How can a small helical protein cover exposed nonpolar side chains while also satisfying the charges and backbone groups around them? This site on YhbY, a ribosome assembly RNA-binding protein from Clostridia, poses that problem for an 81-residue minibinder.

Target sequence: MTSKQRSYLKGLAMTMEPIFQIGKSSITPEITTAIAEALEARELIKITVLKNCLDDGSAIAATLAERTHSEVVQVIGRKIVLYKPAKEEKKRKIILP

Starting binder: SLVERKRRRAERKLARKRALVERYAGLVPPTEETESIVRQMRELAEDVAEAIEEARTEDELDQAFDDVSAYVAFAKELIAQ

In silico complex, binder last:
Amino acid sequence: MTSKQRSYLKGLAMTMEPIFQIGKSSITPEITTAIAEALEARELIKITVLKNCLDDGSAIAATLAERTHSEVVQVIGRKIVLYKPAKEEKKRKIILP
Amino acid sequence: SLVERKRRRAERKLARKRALVERYAGLVPPTEETESIVRQMRELAEDVAEAIEEARTEDELDQAFDDVSAYVAFAKELIAQ
């Protein structure tokens, strides 16, 4: 991912609502599967790490990206942005510059 | 100390951009979209402020400064629109 592409994705994510929350259980197989499915449907998602989660947000982001084969676009405060282009061509919505 | 001087710099930089986000909030129509954007920027600012406050070492403050820089970039992009 180029710095131009990353900057573009950060701009798109700026207005997005988080659709997942990582709490005291941290990363589970269930939420990992849900995130993978959401990435296929939406390609770009925002995740909140709740204060009751003891794991580091950057470490959570790296682990989720590895397990879902996605890219970490941004980690700021307790927000994580992940990107993965949809495998199915008809589901692809985001055109990278 | 160097740590406390750096902390105050981070706090001032964050506060300046928080003020710009509040000015933006006062200028835009209160739609569902703009209210969501403003809420998210306020939450990010609070998260970053907490990271600055909780930092105890220079390395921890360097990480908090990275968060401030990301927040500043978001605020600038938001305002430029």

All structures and binding outcomes here are computational estimates, and none has been measured. Each mutant is compared with the parent, the best design so far. Target residues are marked as such, and all others belong to the binder.

Q: What do p.Asp67Leu and p.Tyr71Val do in helix 3?

A: Computed binding goes down. Asp67 only grazes target Val75, Ile76 and Gly77, and Tyr71 brushes target Ile76. The mutant cannot be placed reliably, which such light contacts do little to explain.

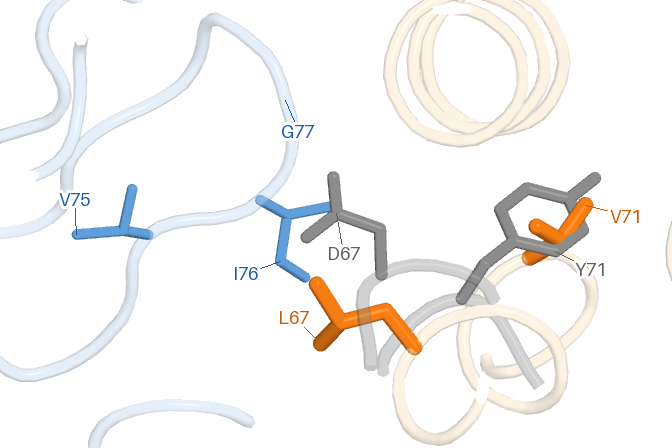
p.Asp67Leu and p.Tyr71Val near target Val75, Ile76 and Gly77, with old side chains gray, new ones orange and target residues blue. Here and below, any dashes link polar atoms that lie close in one sampled model; the text follows the consensus of the predictions, so the two can differ.

Q: What follows from shortening a helix 2 amide with p.Gln40Asn?

A: Computed binding goes up sharply, and this becomes the parent. Gln40 hydrogen-bonds to target Lys46 and the target Met16 backbone, whereas Asn40 bonds to the backbones of target Met14 and Met16. Ser36 switches its hydrogen bond from target Glu17 to the target Thr15 backbone, and Ile37 gains contact with target Met14. In this pose, the shorter amide probably lets the helix settle closer.

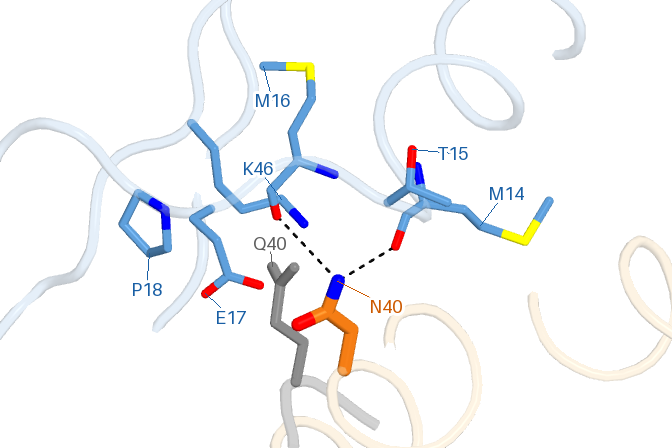
p.Gln40Asn beside target Met14, Met16, Glu17 and Lys46.

Q: How does p.Phe74Lys fare in helix 3?

A: It is predicted to be highly deleterious. Phe74 lies against target Lys10, Met14, Gln74 and Ile76, and with lysine no dependable pose emerges. This arrangement of the helices seems to need the ring's broad nonpolar face.

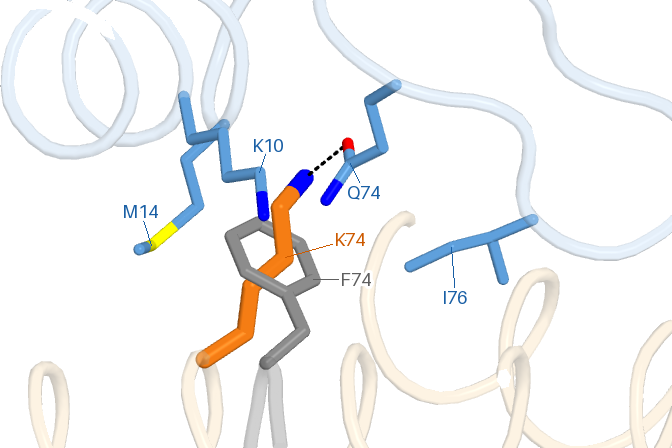
p.Phe74Lys among target Lys10, Met14, Gln74 and Ile76.

Q: What about p.Arg23Glu, p.Val38Thr and p.Asp67Ser, one in each helix?

A: The mutant ranks better, and all three are kept. Positions 23 and 38 make no lasting target contact, while Ser67 preserves the hydrogen bond that the parent's Asp67 makes to the target Gly77 backbone. The contacts leave the gain unexplained.

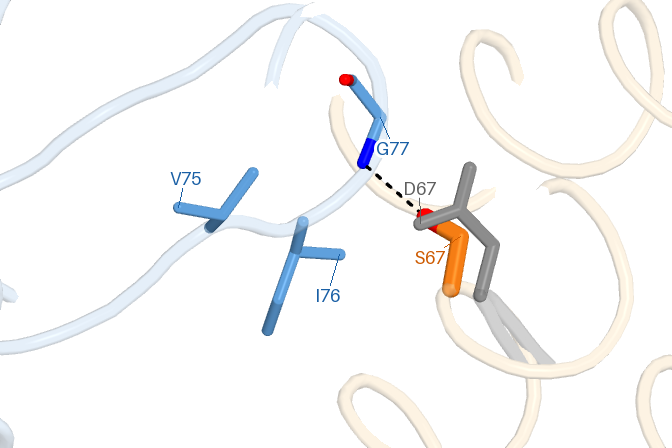
p.Asp67Ser next to target Val75, Ile76 and Gly77.

Q: How does helix 2 respond to p.Glu43Phe, p.Leu44Trp and p.Val48Glu?

A: The result is a far poorer predicted binder, with no reliable placement. In the parent, Glu43 forms a salt bridge with target Lys79, Leu44 rests on target Ile76 and Lys79, and Val48 skims target Ile76. Lost charge pairing, crowding and an acid near nonpolar surface could each contribute.

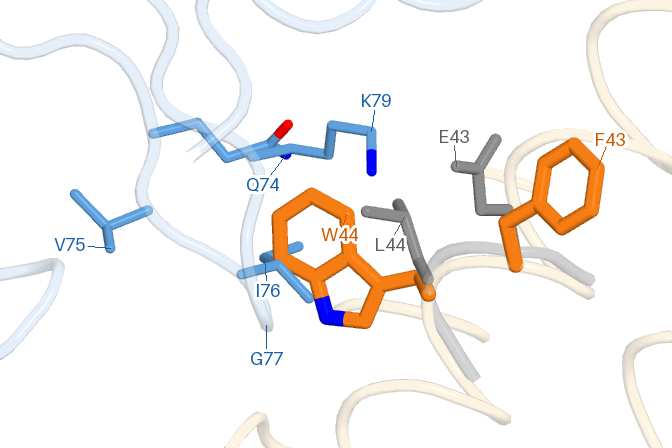
p.Leu44Trp and p.Glu43Phe overlaid on the parent's pose, near target Ile76 and Lys79.

Q: What happens when p.Asp47Leu and p.Glu50Gly replace two helix 2 acids?

A: Computed binding drops steeply. Asp47 bonds to the target Arg78 backbone and pairs with target Arg78 and Lys79, while Glu50 pairs with target Lys51 and Arg78. The mutant's pose is uncertain, plausibly because neither replacement can complement this basic patch.

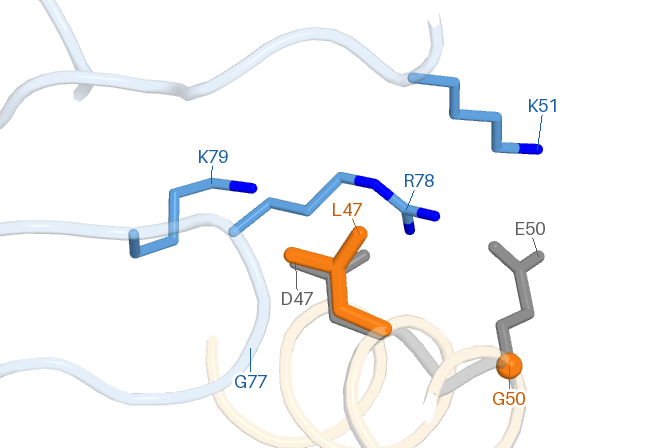
p.Asp47Leu and p.Glu50Gly overlaid on the parent's pose, near target Lys51, Arg78 and Lys79.

Q: Where does the pair p.Leu44Val and p.Phe74Tyr rank?

A: It ranks far worse. Val44 keeps target Ile76 but no longer reaches target Lys79. Tyr74 keeps target Met14 and Ile76 but loses target Lys10 and Gln74. Ser67 also gives up its backbone hydrogen bond, so these conservative swaps together appear to loosen the fit.

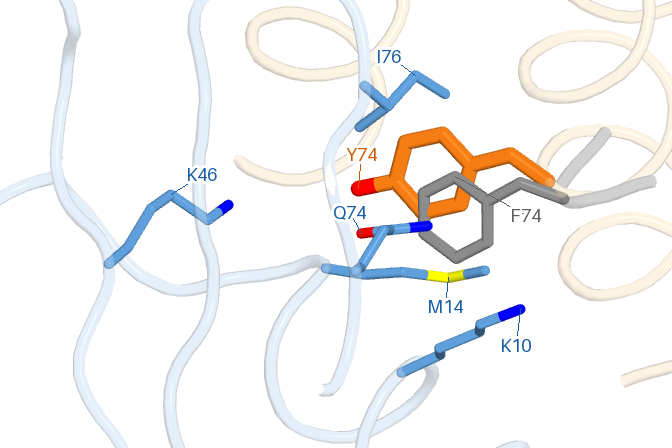
p.Phe74Tyr with target Lys10, Met14, Gln74 and Ile76.

Q: What is the effect of p.Arg39Ile, p.Phe74Ile and p.Leu78Ala?

A: The set is predicted to be severely damaging, and no trustworthy pose is found. It removes the Arg39 salt bridge to target Glu17 and shrinks two helix 3 side chains that cover target Met14. Either loss could matter.

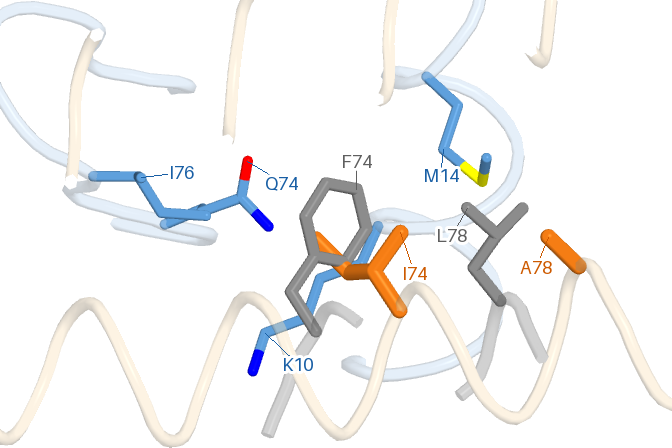
p.Phe74Ile and p.Leu78Ala by target Met14 and Ile76.

Q: How do p.Val68Ala and p.Ala70Ser in helix 3 compare with the parent?

A: They give a much poorer predicted binder. Position 68 has no steady target partner, and Ser70 meets target Ile76 as alanine does. However, Asn40 loses its bond to the target Met16 backbone and Glu43 its packing against target Lys79, suggesting an indirect effect on how the helices sit.

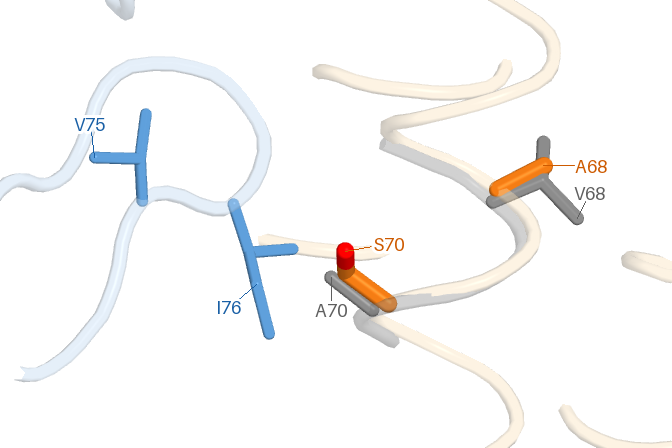
p.Ala70Ser and p.Val68Ala with target Val75 and Ile76.

Q: What comes of p.Arg39Glu and p.Glu54Asp in helix 2?

A: The mutant ranks worse. Reversing the charge at 39 ends the salt bridge to target Glu17 and may repel it. Asp54 lacks the faint contact of Glu54 with target Arg78, and Asn40 loses its bond to the target Met16 backbone.

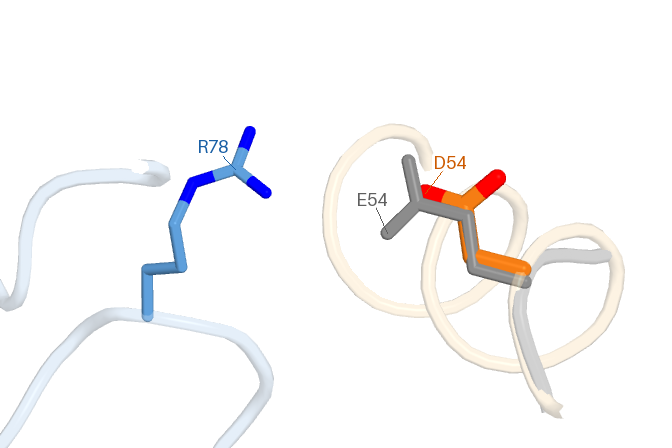
p.Glu54Asp and target Arg78.

Q: What if p.Lys17Phe, p.Glu50Leu and p.Phe74Lys come together?

A: They are predicted to be beneficial and are carried forward. The pose shifts. Phe17 in helix 1 now reaches target Met14, Leu50 trades salt bridges for packing against target Gly77 and Arg78, and Lys74 lies along target Gly11 and Met14. Asn40 exchanges its backbone bonds for one to target Glu17. Since Lys74 alone ranks far worse in an earlier parent, its effect seems to depend on context, with Phe17 perhaps replacing the lost aromatic cover.

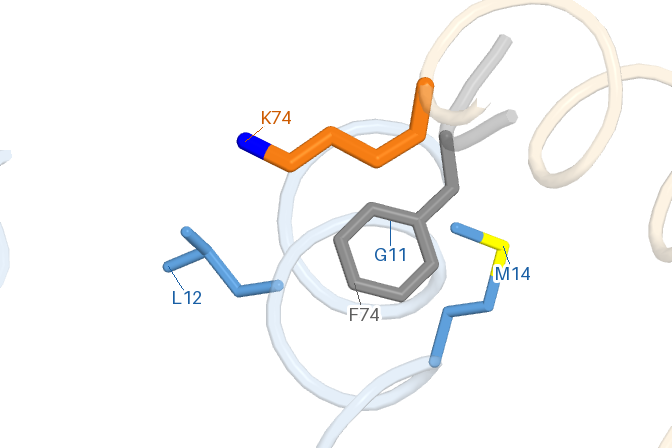
p.Phe74Lys near target Gly11, Leu12 and Met14, with the old binder overlaid on the new pose.

Q: How do p.Ile37Leu, p.Ala70Glu and p.Tyr71Asn affect this parent?

A: Computed binding falls a long way. Leu37 still meets target Thr15, but Glu70 hardly reaches target Ser7, against which Ala70 packs. Tyr71 spans target Lys10, Met14 and Gln74 and hydrogen-bonds to the last, whereas Asn71 retains only target Met14. Reduced helix 3 packing is a likely cause.

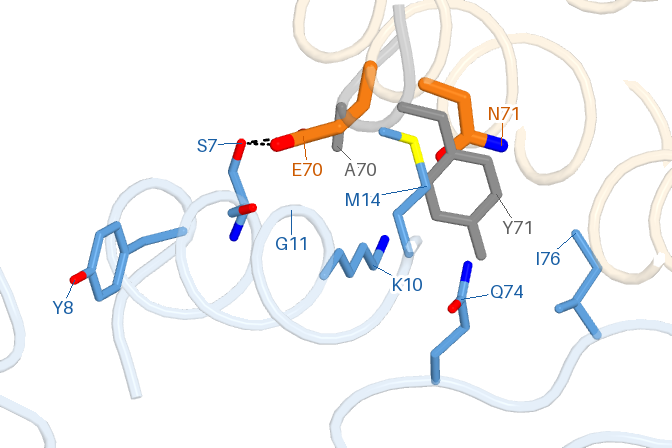
p.Tyr71Asn and p.Ala70Glu facing target Ser7, Lys10, Met14 and Gln74.

Q: What results from p.Asn40Gln with p.Gln63Tyr?

A: The pair is predicted to be neutral, so the parent stays. Gln40 still packs along target Thr15, Met16 and Glu17 but drops the hydrogen bond. Tyr63 gains one to the target Val75 backbone, while Ser67 loses one to target Lys10. Gains and losses may cancel.

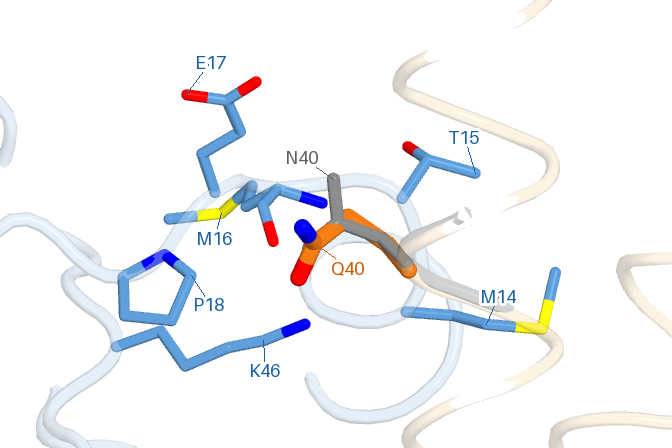
p.Asn40Gln alongside target Thr15, Met16 and Glu17.

Q: And p.Asn40His, p.Met41Gly and p.Leu44Phe in helix 2?

A: This mutant ranks far worse. His40 keeps the bond to target Glu17, but Gly41 forfeits methionine's packing against target Met14 and Thr15, and may weaken the helix. Position 44 moves from target Met14 to target Ile76, and Asp47 loses its bond to the target Arg78 backbone.

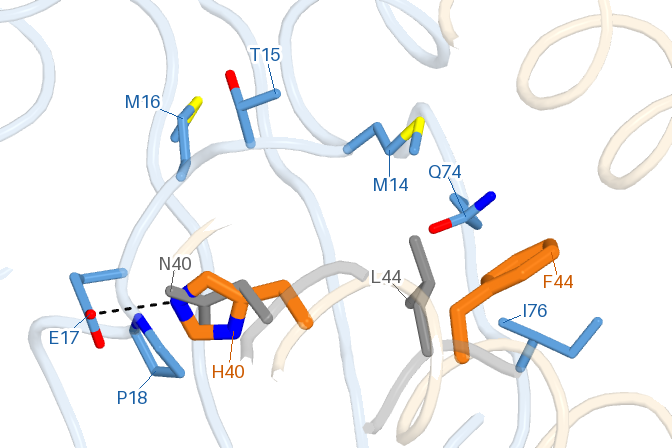
p.Asn40His and p.Leu44Phe with target Met14, Glu17 and Ile76.

Q: What do p.Ser36Leu and p.Ala51Pro do to the same helix?

A: They are predicted to be strongly deleterious. Leu36 touches target Glu17 without serine's hydrogen bond, and the Arg39 salt bridge disappears. Pro51 loses alanine's contact with target Ile76 and, lacking a backbone NH, may distort the helix.

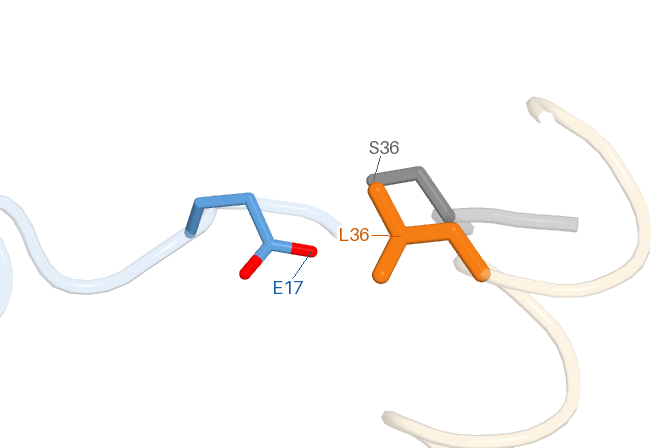
p.Ser36Leu beside target Glu17.

Q: How does a mutant with p.Leu44Ala and p.Gln63Glu perform?

A: It is a better predicted binder and becomes the parent. Glu63 turns a glancing contact with target Lys10 into a salt bridge. Ala44 gives up most of leucine's contact with target Met14, yet Asn40 gains a bond to the target Thr15 backbone and Asp47 reaches target Ile76. Both the charge pair and the extra room may help.

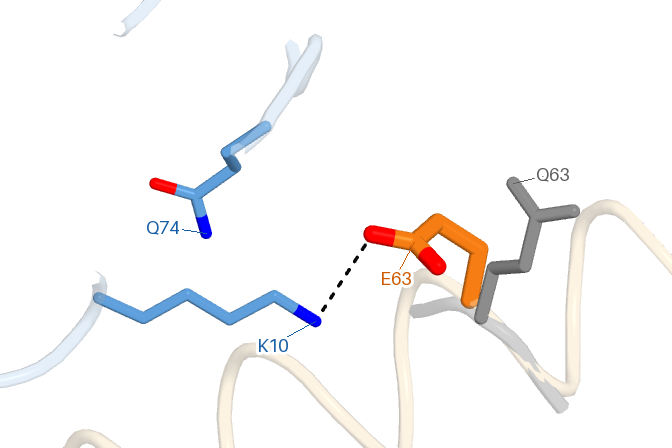
p.Gln63Glu near target Lys10 and Gln74.

Q: What happens with the larger side chains of p.Phe17Tyr, p.Val48Tyr and p.Lys74Arg?

A: Computed binding goes down. All three keep their partners among target Gly11, Met14 and Ile76, but Asn40 loses its target Thr15 backbone bond and Tyr71 leaves target Lys10. The bulk may nudge the binder out of place.

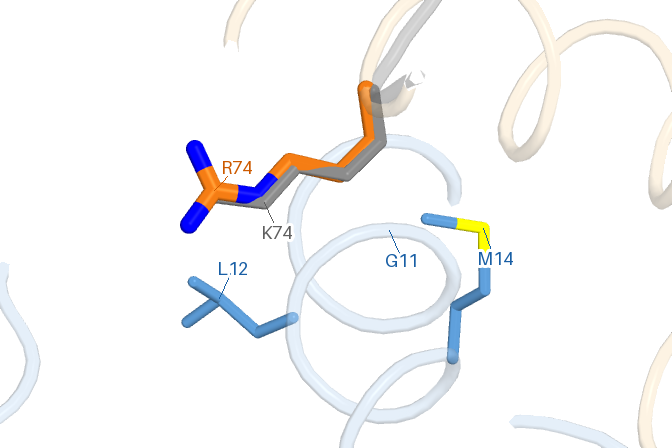
p.Lys74Arg by target Gly11, Leu12 and Met14.

Q: What about p.Val48Leu and p.Ala70Leu?

A: The pair is predicted to be damaging. Leu48 still meets target Ile76, and Leu70 target Ser7 and Lys10. However, the Glu63 salt bridge and the Ser67 bond to target Gln74 vanish, as though the leucines prop the surfaces apart.

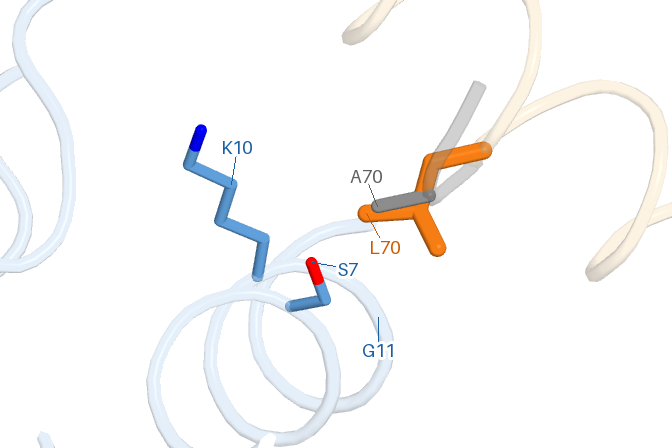
p.Ala70Leu facing target Ser7, Lys10 and Gly11.

Q: Where do p.Ala10Thr, p.Phe17His and p.Ser67Asp leave the design?

A: It ranks about the same, and the parent is retained. Position 10 makes no stable target contact, and His17 covers target Met14 as phenylalanine does. Asp67 keeps the bond to target Gln74 and adds a salt bridge to target Lys10, perhaps of little value because Glu63 already pairs there.

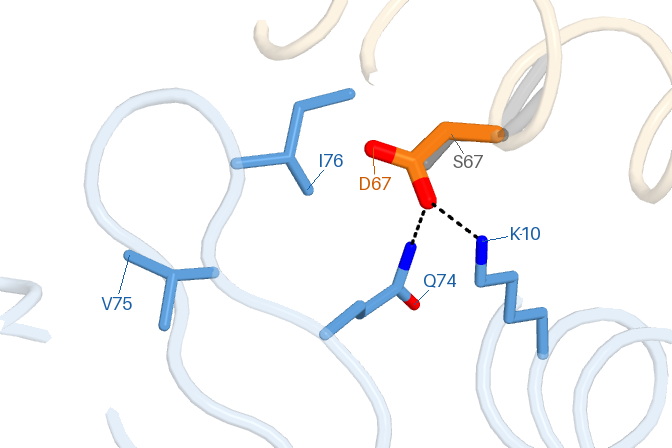
p.Ser67Asp with target Lys10, Gln74 and Ile76.

The best design ranks far better than the start and has a confidently predicted interface. It carries p.Lys17Phe, p.Arg23Glu, p.Val38Thr, p.Gln40Asn, p.Leu44Ala, p.Glu50Leu, p.Gln63Glu, p.Asp67Ser and p.Phe74Lys.

Final binder: SLVERKRRRAERKLARFRALVEEYAGLVPPTEETESITRNMREAAEDVALAIEEARTEDELDEAFDSVSAYVAKAKELIAQ

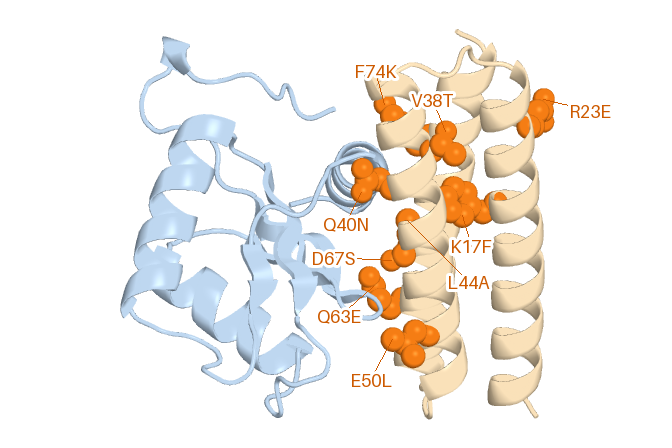
The final complex, with the target pale blue, the binder pale orange and side chains that differ from the start as orange spheres.

For this target, the predictions favor a nonpolar center bordered by complementary charges. Phe17, Met41, Tyr71 and Lys74 cover target Met14, Ile37 meets target Thr15, Val48 and Ala51 cover target Ile76, and Leu50 rests on target Gly77 and Arg78. Around them, the favored charges are a base at 39 for target Glu17, acids at 43 and 47 for target Lys79, and an acid at 63 for target Lys10. Compact polar side chains at 40 and 67 supply hydrogen bonds, and alanine suits 44 and 70 in the final pose.

The predictions disfavor extra bulk at 44, 48 and 70, glycine or proline in helix 2, losing the ring at 71 or the charge at 39 or 47, and stripping aromatic cover from target Met14 without replacing it. Most of these lessons come from combined mutations, so the share of any single position remains an inference.